Mutating a minibinder against a Hyphomicrobiales transcriptional regulator

The target is a transcriptional regulator from Hyphomicrobiales, possibly a single domain of it.

Target sequence: MTDRSLAIRWQSPADGGLEHCVLKIADTGITAEGVVIGGRGEQGYGLRYRVTADADWAALRSIHLTLLGGPTLALRHDGFGEWTDGAGAKRKEFAGLLDVDLGATPLGLIATLKRQTWKTGRTQEIDTLVLAVPEMTLERRRVAYLCLEPGRHYRVGDADIRLDPDGFLAAWAGRLDRIADPAEATA

Starting binder sequence: DEEAFEELRKAIKKEKKAFKDKKDKEVMKFFLEKLDKVKDYDNGEAVAAHVQMRLEKYVRRERRRNQ

A model of the two together, with the target as the first chain:
């Protein structure tokens, strides 16, 4: 199997935020490392993350978020709903959760969309482990996804979510836009 | 529910017996362990469906590899 590396960038119009994400994709798994600038004014933050996932995006397996000048949040997932924190303690209140909202990056959303089977016009309610950034807090939340076109177009609340042909987020209305990047043109 | 759960459990045991490779048998054992925990979860049906999906993908991949 040939390992693959790519870089993806997103901008956040609402707070002038920016993300640079480097993905390394191998048959043994996916590693995503990135940096995020987000928030407004005194609530501005810088974040480093490292996230690993199964090669088919079926589960996020490790999550490590670090606020610059702030705390670290670390979680591990066995791929089947067992969660532990950075000290190895089980987080039983999150038992059974298979999907994650990472707060500052759409990688969790992307994994959720790839893991589920979608049918046009149907809504799926998905129990989600939600990370809040920069608060660095965790909660479980049920999120309703409407599928408008499998693999391409979805809606959560009043926000449309569109994917590019490569399966990565193109737009999450009012929140994130993918930045055009010539990185693939010279490889 | 309970019938679907037991059918999946049987399917995993059948695959465990059919696989000759120890590595494959350990994967089936792992799936059984995860399925048995489903009763402790608020969203146990989602986890069971996930186990079924993982089982199907694994078996399909290993059958292609052994052709």
């Amino acid at each position: 199997m040939t390992d693959r590396s790519l870089a993806i960038r997103w901008q956040s119009p609402a707070d002038g935020g920016l993300e640079h994400c480097v993905l390394k994709i191998a048959d043994t798994g996916i590693t995503a490392e990135g940096v995020v600038i987000g928030g407004r004014g005194e609530q501005g933050y810088g974040l480093r993350y490292r996230v690993t996932a199964d090669a088919d995006w079926a589960a996020l397996r490790s999550i490590h978020l670090t606020l610059l000048g702030g705390p670290t949040l670390a979680l591990r997932h066995d791929g089947f709903g067992e969660w532990t924190d950075g000290a190895g303690a089980k987080r039983k209140e999150f038992a059974g959760l298979l999907d994650v909202d990472l707060g500052a990056t759409p990688l969790g959303l992307i994994a959720t969309l790839k893991r589920q089977t979608w049918k046009t016009g149907r809504t799926q309610e998905i129990d989600t482990l939600v990370l809040a950034v920069p608060e660095m807090t965790l909660e479980r939340r049920r999120v309703a996804y409407l599928c408008l076109e499998p693999g391409r177009h979805y809606r959560v609340g009043d926000a449309d979510i569109r994917l590019d042909p490569d399966g990565f987020l193109a737009a999450w209305a009012g929140r994130l836009d993918r930045i055009a990047d010539p990185a693939e043109a010279t490889a | 529910d309970e019938e679907a759960f037991e059918e999946l459990r049987k399917a995993i045991k059948k695959e465990k017996k059919a696989f000759k490779d120890k590595k494959d048998k350990e994967v089936m054992k792992f799936f059984l362990e995860k399925l048995d925990k489903v009763k402790d979860y608020d969203n146990g049906e989602a986890v069971a469906a996930h186990v079924q999906m993982r089982l199907e993908k694994y078996v399909r991949r290993e059958r292609r590899r052994n052709q």

All structures and effects on binding described here are computational predictions, not measurements.

The first step introduces F30P/N43K into the starting binder, which serves as the initial template, and this variant is predicted to bind far less strongly. In the template, binder Phe30 rests against target Phe80, and the loop residue Asn43 hydrogen bonds to the backbone of target Gly96. The variant cannot be placed reliably on the target. Proline may disrupt helix 2, and lysine may be too long for the hydrogen bond, but the two effects cannot be separated.

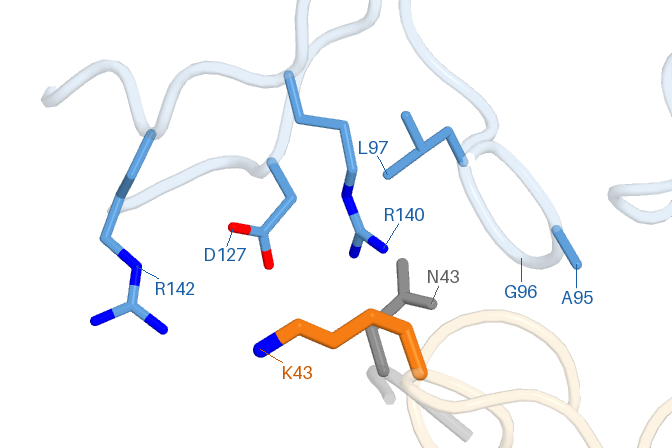
N43K near target Gly96, Asp127 and Arg140, with the old side chain in gray, the new one in orange and target residues in blue. In every panel, a dashed line is a polar contact in that particular model; the text follows the consensus of the predictions, so the two can differ.

With F30E/K57V in place, predicted binding stays about level, and the template is retained. Glu30 only grazes target Phe80, and Val57 gives up the salt bridge from Lys57 to target Asp56. Binder Arg54 meanwhile gains contact with target Ala58. Neither original side chain appears essential.

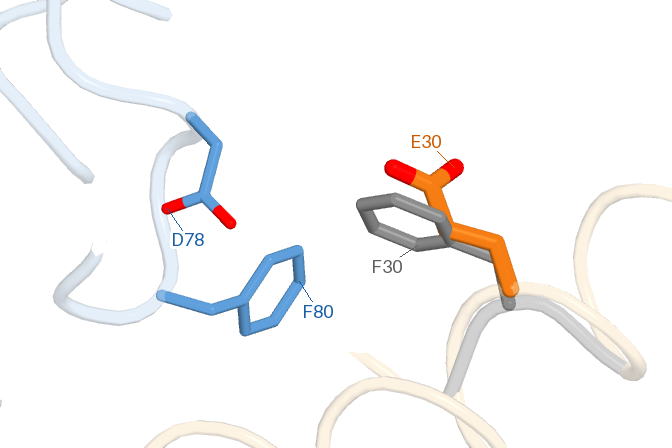
F30E beside target Asp78 and Phe80.

With N43Y/R54Y introduced, the computed affinity falls sharply. Template Arg54, in helix 3, lies against target Phe80 and forms a salt bridge with target Asp54, although it also approaches the like charge of target Arg61. Tyrosine cannot supply that salt bridge, and it is much bulkier than Asn43. No dependable complex emerges to show which change matters more.

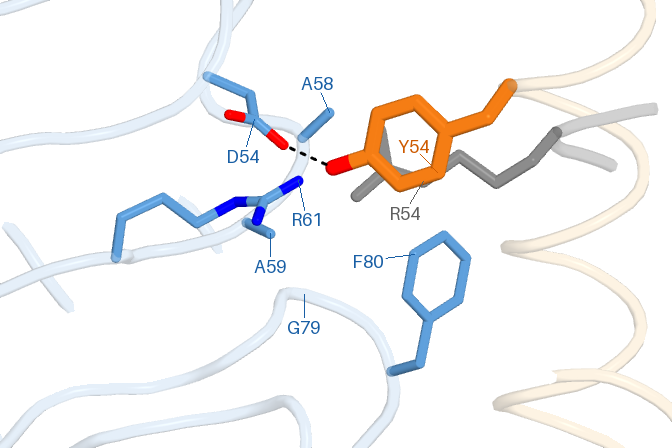
R54Y near target Asp54, Arg61 and Phe80.

The K34P/R54H variant is expected to lose much of its affinity. Template Lys34, in helix 2, pairs with target Asp78 while lying along target Phe80. Proline removes its charge and can distort the helix, and histidine replaces the flexible Arg54 with a short ring. Either could explain why the binder's position becomes uncertain.

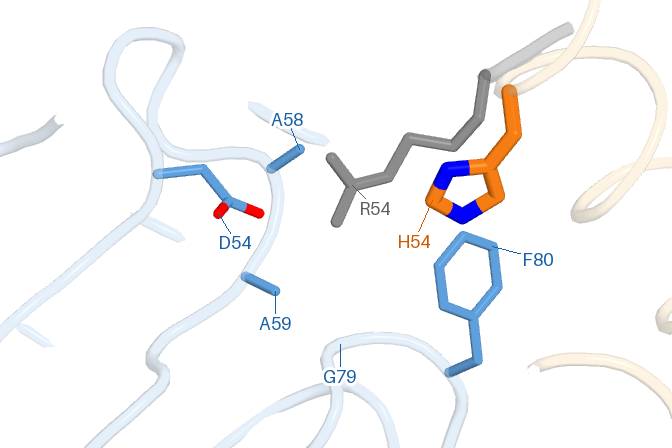
R54H near target Asp54 and Phe80, with the variant laid onto the template's pose.

In silico, the affinity of the R54F variant declines steeply relative to the template. Phe54 touches target Asp54, Ala58 and Phe80, but the salt bridge is gone. Elsewhere, binder Val47 meets target Phe80 and binder Lys37 approaches the like charge of target Lys90. A plausible inference is that a nonpolar ring is a poor neighbor for the charged group of target Asp54, despite the aromatic partner nearby.

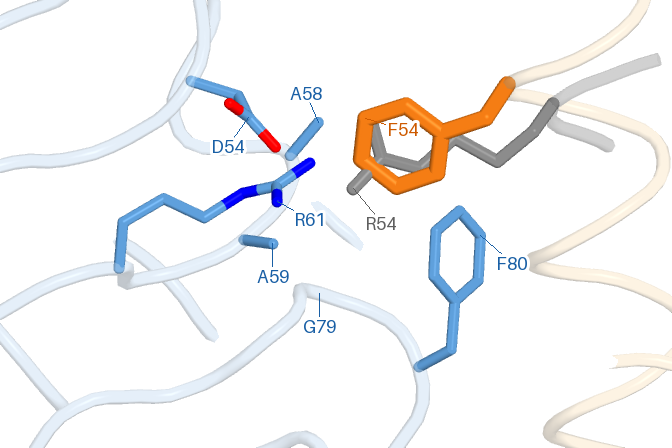
R54F among target Asp54, Ala58, Arg61 and Phe80.

The Y41D/V47L variant is predicted to bind less strongly. In the binder's loop, Tyr41 covers target Ala95 and Gly96, which Asp41 hardly reaches. Leu47, in helix 3, keeps its contact with target Gly96 and adds target Leu98. However, binder Asn43 no longer sits snugly on Gly96, and Lys57 loses its salt bridge to target Asp56. A charge may suit this nonpolar patch poorly, or the larger leucine may shift the binder.

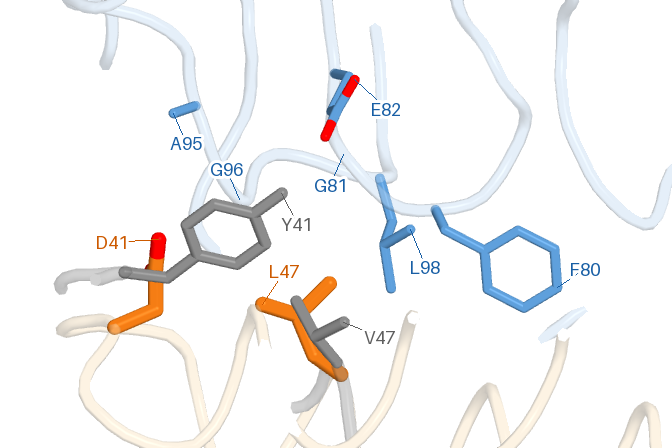
Y41D/V47L near target Ala95, Gly96 and Leu98.

With K34N in place, modelled binding falls steeply. Asn34 still touches target Phe80, but it is shorter and neutral, and the salt bridge to target Asp78 disappears. Because this mutation stands alone, it shows the importance of Lys34 and suggests that contact with the ring is insufficient without the charge pair.

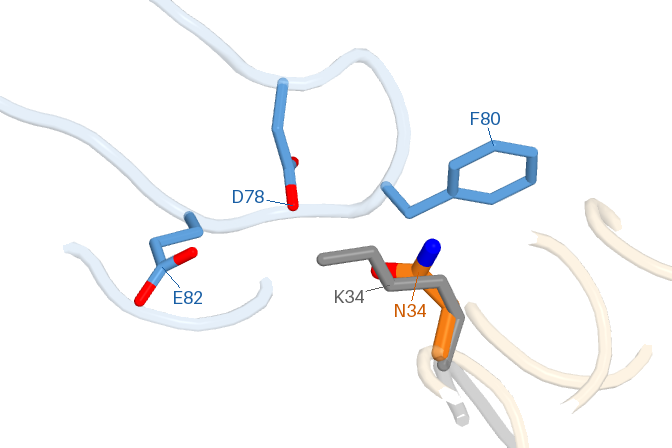
K34N beside target Asp78, Phe80 and Glu82.

With K37A/A46E introduced, the predicted affinity holds roughly steady, so the template is unchanged. Ala37 gives up the salt bridge from Lys37 to target Glu82. In helix 3, Ala46 only skims target Leu98, whereas Glu46 lies against it and pairs with target Arg115, though close to the like charge of target Asp99. Binder Arg54 also gains a hydrogen bond to the backbone of target Gly79. These changes may cancel, or each may count for little.

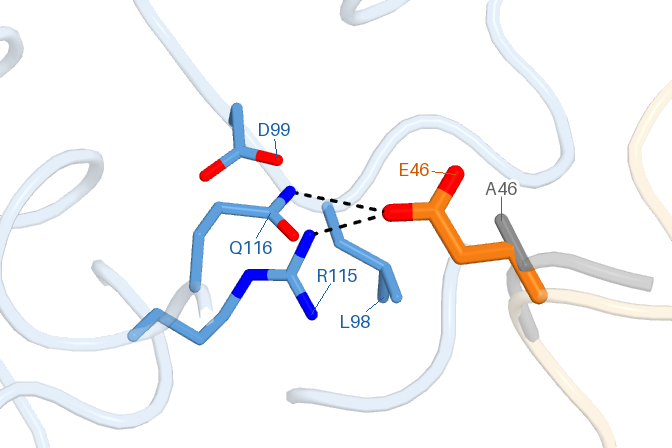
A46E near target Leu98, Asp99 and Arg115.

The K34Y/N43Y variant is expected to suffer a large loss of affinity. Tyrosines replace both the lysine that pairs with target Asp78 and the asparagine that bonds to target Gly96, and no convincing binding position is found. Losing Lys34 could be explanation enough, so this step says little about position 43.

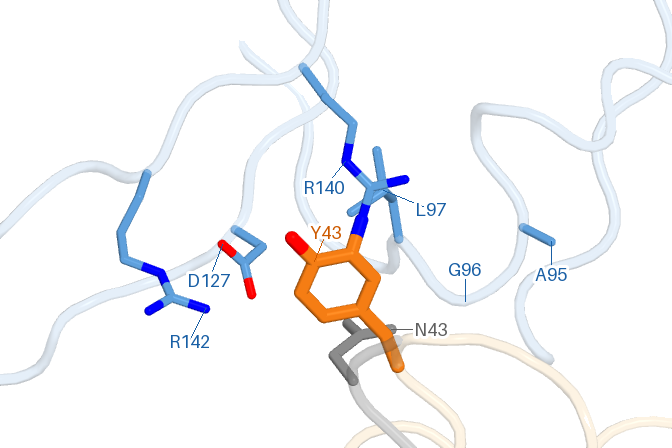
N43Y near target Gly96, Asp127 and Arg140.

In silico, the K34Y/K37M variant has far lower affinity than the template. The complex is again too uncertain to assign contacts. Tyrosine and methionine offer nonpolar surface, but neither can form the salt bridges that the lysines make with target Asp78 and Glu82. This acidic part of the target appears to need a positive partner.

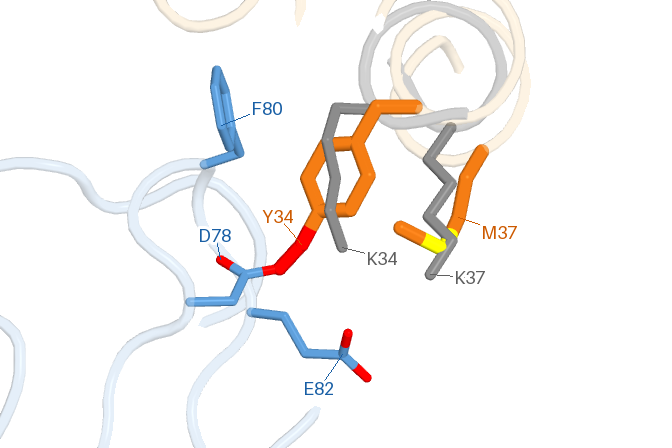
K34Y/K37M beside target Asp78, Phe80 and Glu82.

The R54Q variant is predicted to bind more strongly, and it becomes the template. Gln54 keeps the contact with target Phe80 while shedding both the salt bridge to target Asp54 and the likely repulsion from target Arg61. Phenylalanine also removes the charge, yet fares badly, so neutrality alone is not the explanation. A flexible, polar, uncharged side chain may best suit a site flanked by opposite charges.

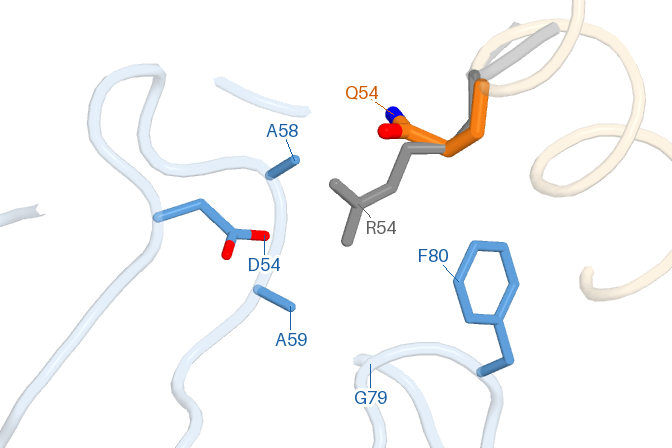
R54Q near target Asp54, Ala58 and Phe80.

With K34A/K37Q in place, computed binding drops far below that of the new template. In that template, Lys34 pairs with both target Asp78 and Glu82 and lies along target Phe80, while Lys37 also pairs with Glu82. Neutralizing both lysines leaves the binder without a well-defined position, in keeping with the poor outcome of the earlier replacements of Lys34.

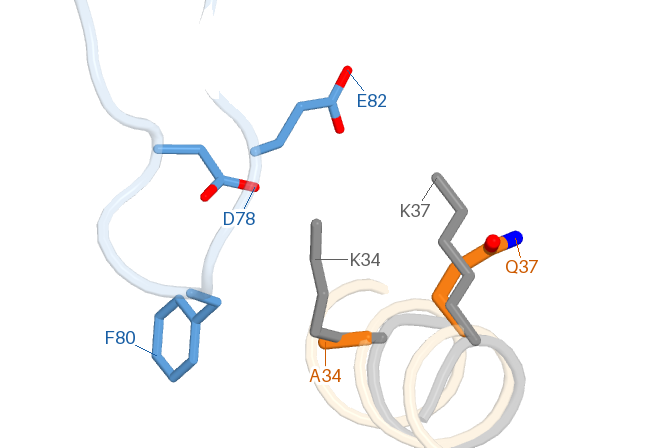
K34A/K37Q near target Asp78, Phe80 and Glu82, with the variant laid onto the template's pose.

With E3K/Y41V introduced, the predicted affinity rises, and both mutations join R54Q in the template. Position 3, in helix 1, makes no lasting contact with the target as either residue. Val41 keeps the contact with target Ala95 but leaves Gly96. Binder Asp42 now lies against target Arg140 and binder Asn43 against target Asp127, although Asp42 also nears the like charge of Asp127. A smaller nonpolar residue may let the loop settle closer, but the charge reversal at position 3 could also contribute.

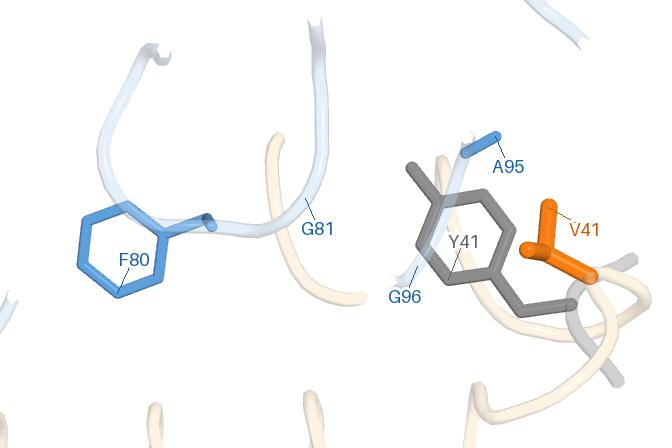
Y41V beside target Ala95 and Gly96.

The K37A variant is expected to keep about the affinity of the template, and it is not adopted. Ala37 loses the salt bridge to target Glu82 but also escapes the like charge of target Lys90, which may offset the loss. Lys37 thus appears dispensable, pointing to Lys34 as the main reason the variants lacking both lysines fare badly.

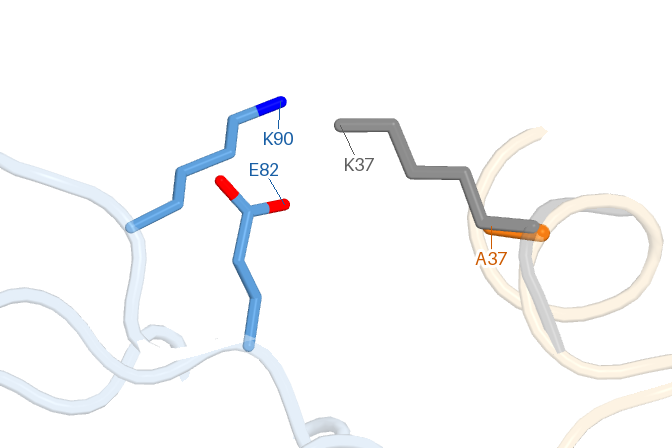
K37A near target Glu82 and Lys90.

In silico, the affinity of the F31L variant is on par with the template, which keeps its phenylalanine. Leu31, in helix 2, lies against target Phe80 as Phe31 does. An aliphatic side chain seems to serve here about as well as an aromatic one.

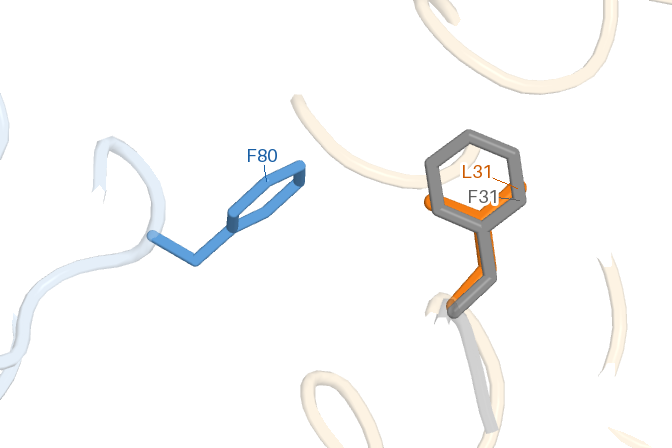
F31L beside target Phe80.

The V38Y/V47W variant is predicted to bind far less strongly. Val38, in helix 2, only brushes target Phe80, whereas Tyr38 hydrogen bonds to the backbone of target Gly81 and Glu82 and touches Gly81, Ala95 and Gly96. Trp47 retains contact with target Gly96 and Leu98 but trades valine's nonpolar contact with Phe80 for a hydrogen bond to its backbone. Meanwhile, binder Val41 leaves target Ala95, and binder Asp42 loses its close contact and salt bridge with target Arg140. The added bulk may push the loop away, outweighing the new bonds.

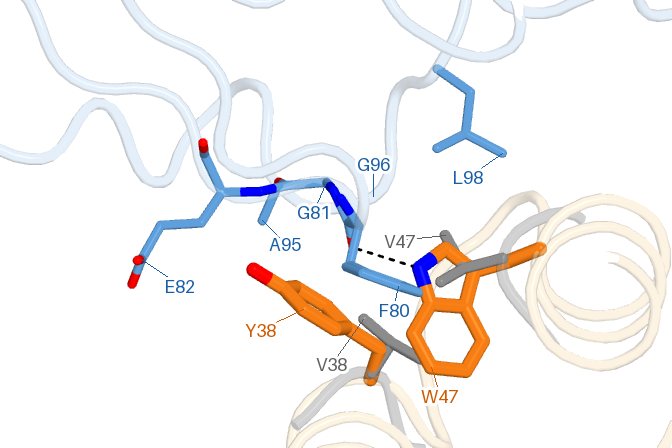
V38Y/V47W near target Phe80, Gly81, Glu82, Ala95 and Gly96.

The best design overall carries E3K/Y41V/R54Q. It has a confidently modelled interface and is predicted to bind far more strongly than the starting binder.

Final binder sequence: DEKAFEELRKAIKKEKKAFKDKKDKEVMKFFLEKLDKVKDVDNGEAVAAHVQMQLEKYVRRERRRNQ

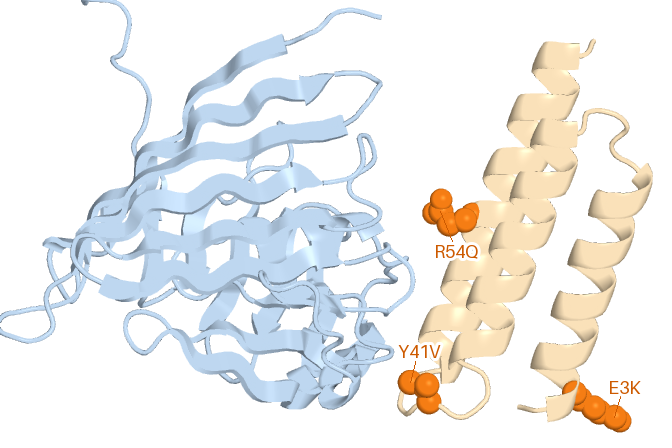
The whole final complex, with the target in pale blue, the binder in pale orange and the side chains that differ from the start as orange spheres.

The predictions favor a binder that surrounds target Phe80, here with Phe30, Phe31, Lys34, Val47, His50, Val51 and Gln54. His50 also reaches target Ala58, Leu98 and Arg115, although neither it nor Val51 is tested by mutation. The clearest preferences are for lysine at binder position 34, paired with target Asp78, and for neutral, polar glutamine at position 54. In the binder's loop, the favored arrangement has a small nonpolar residue at 41 against target Ala95, Asp42 paired with target Arg140, and Asn43 bonded to the backbone of target Gly96. Binder positions 30, 31, 37 and 57 appear more forgiving.

The predictions argue against removing Lys34 or placing a ring at 54. On the weaker evidence of paired mutations, they also disfavor proline in helix 2, a negative charge at 41, and larger side chains at 38, 43 and 47.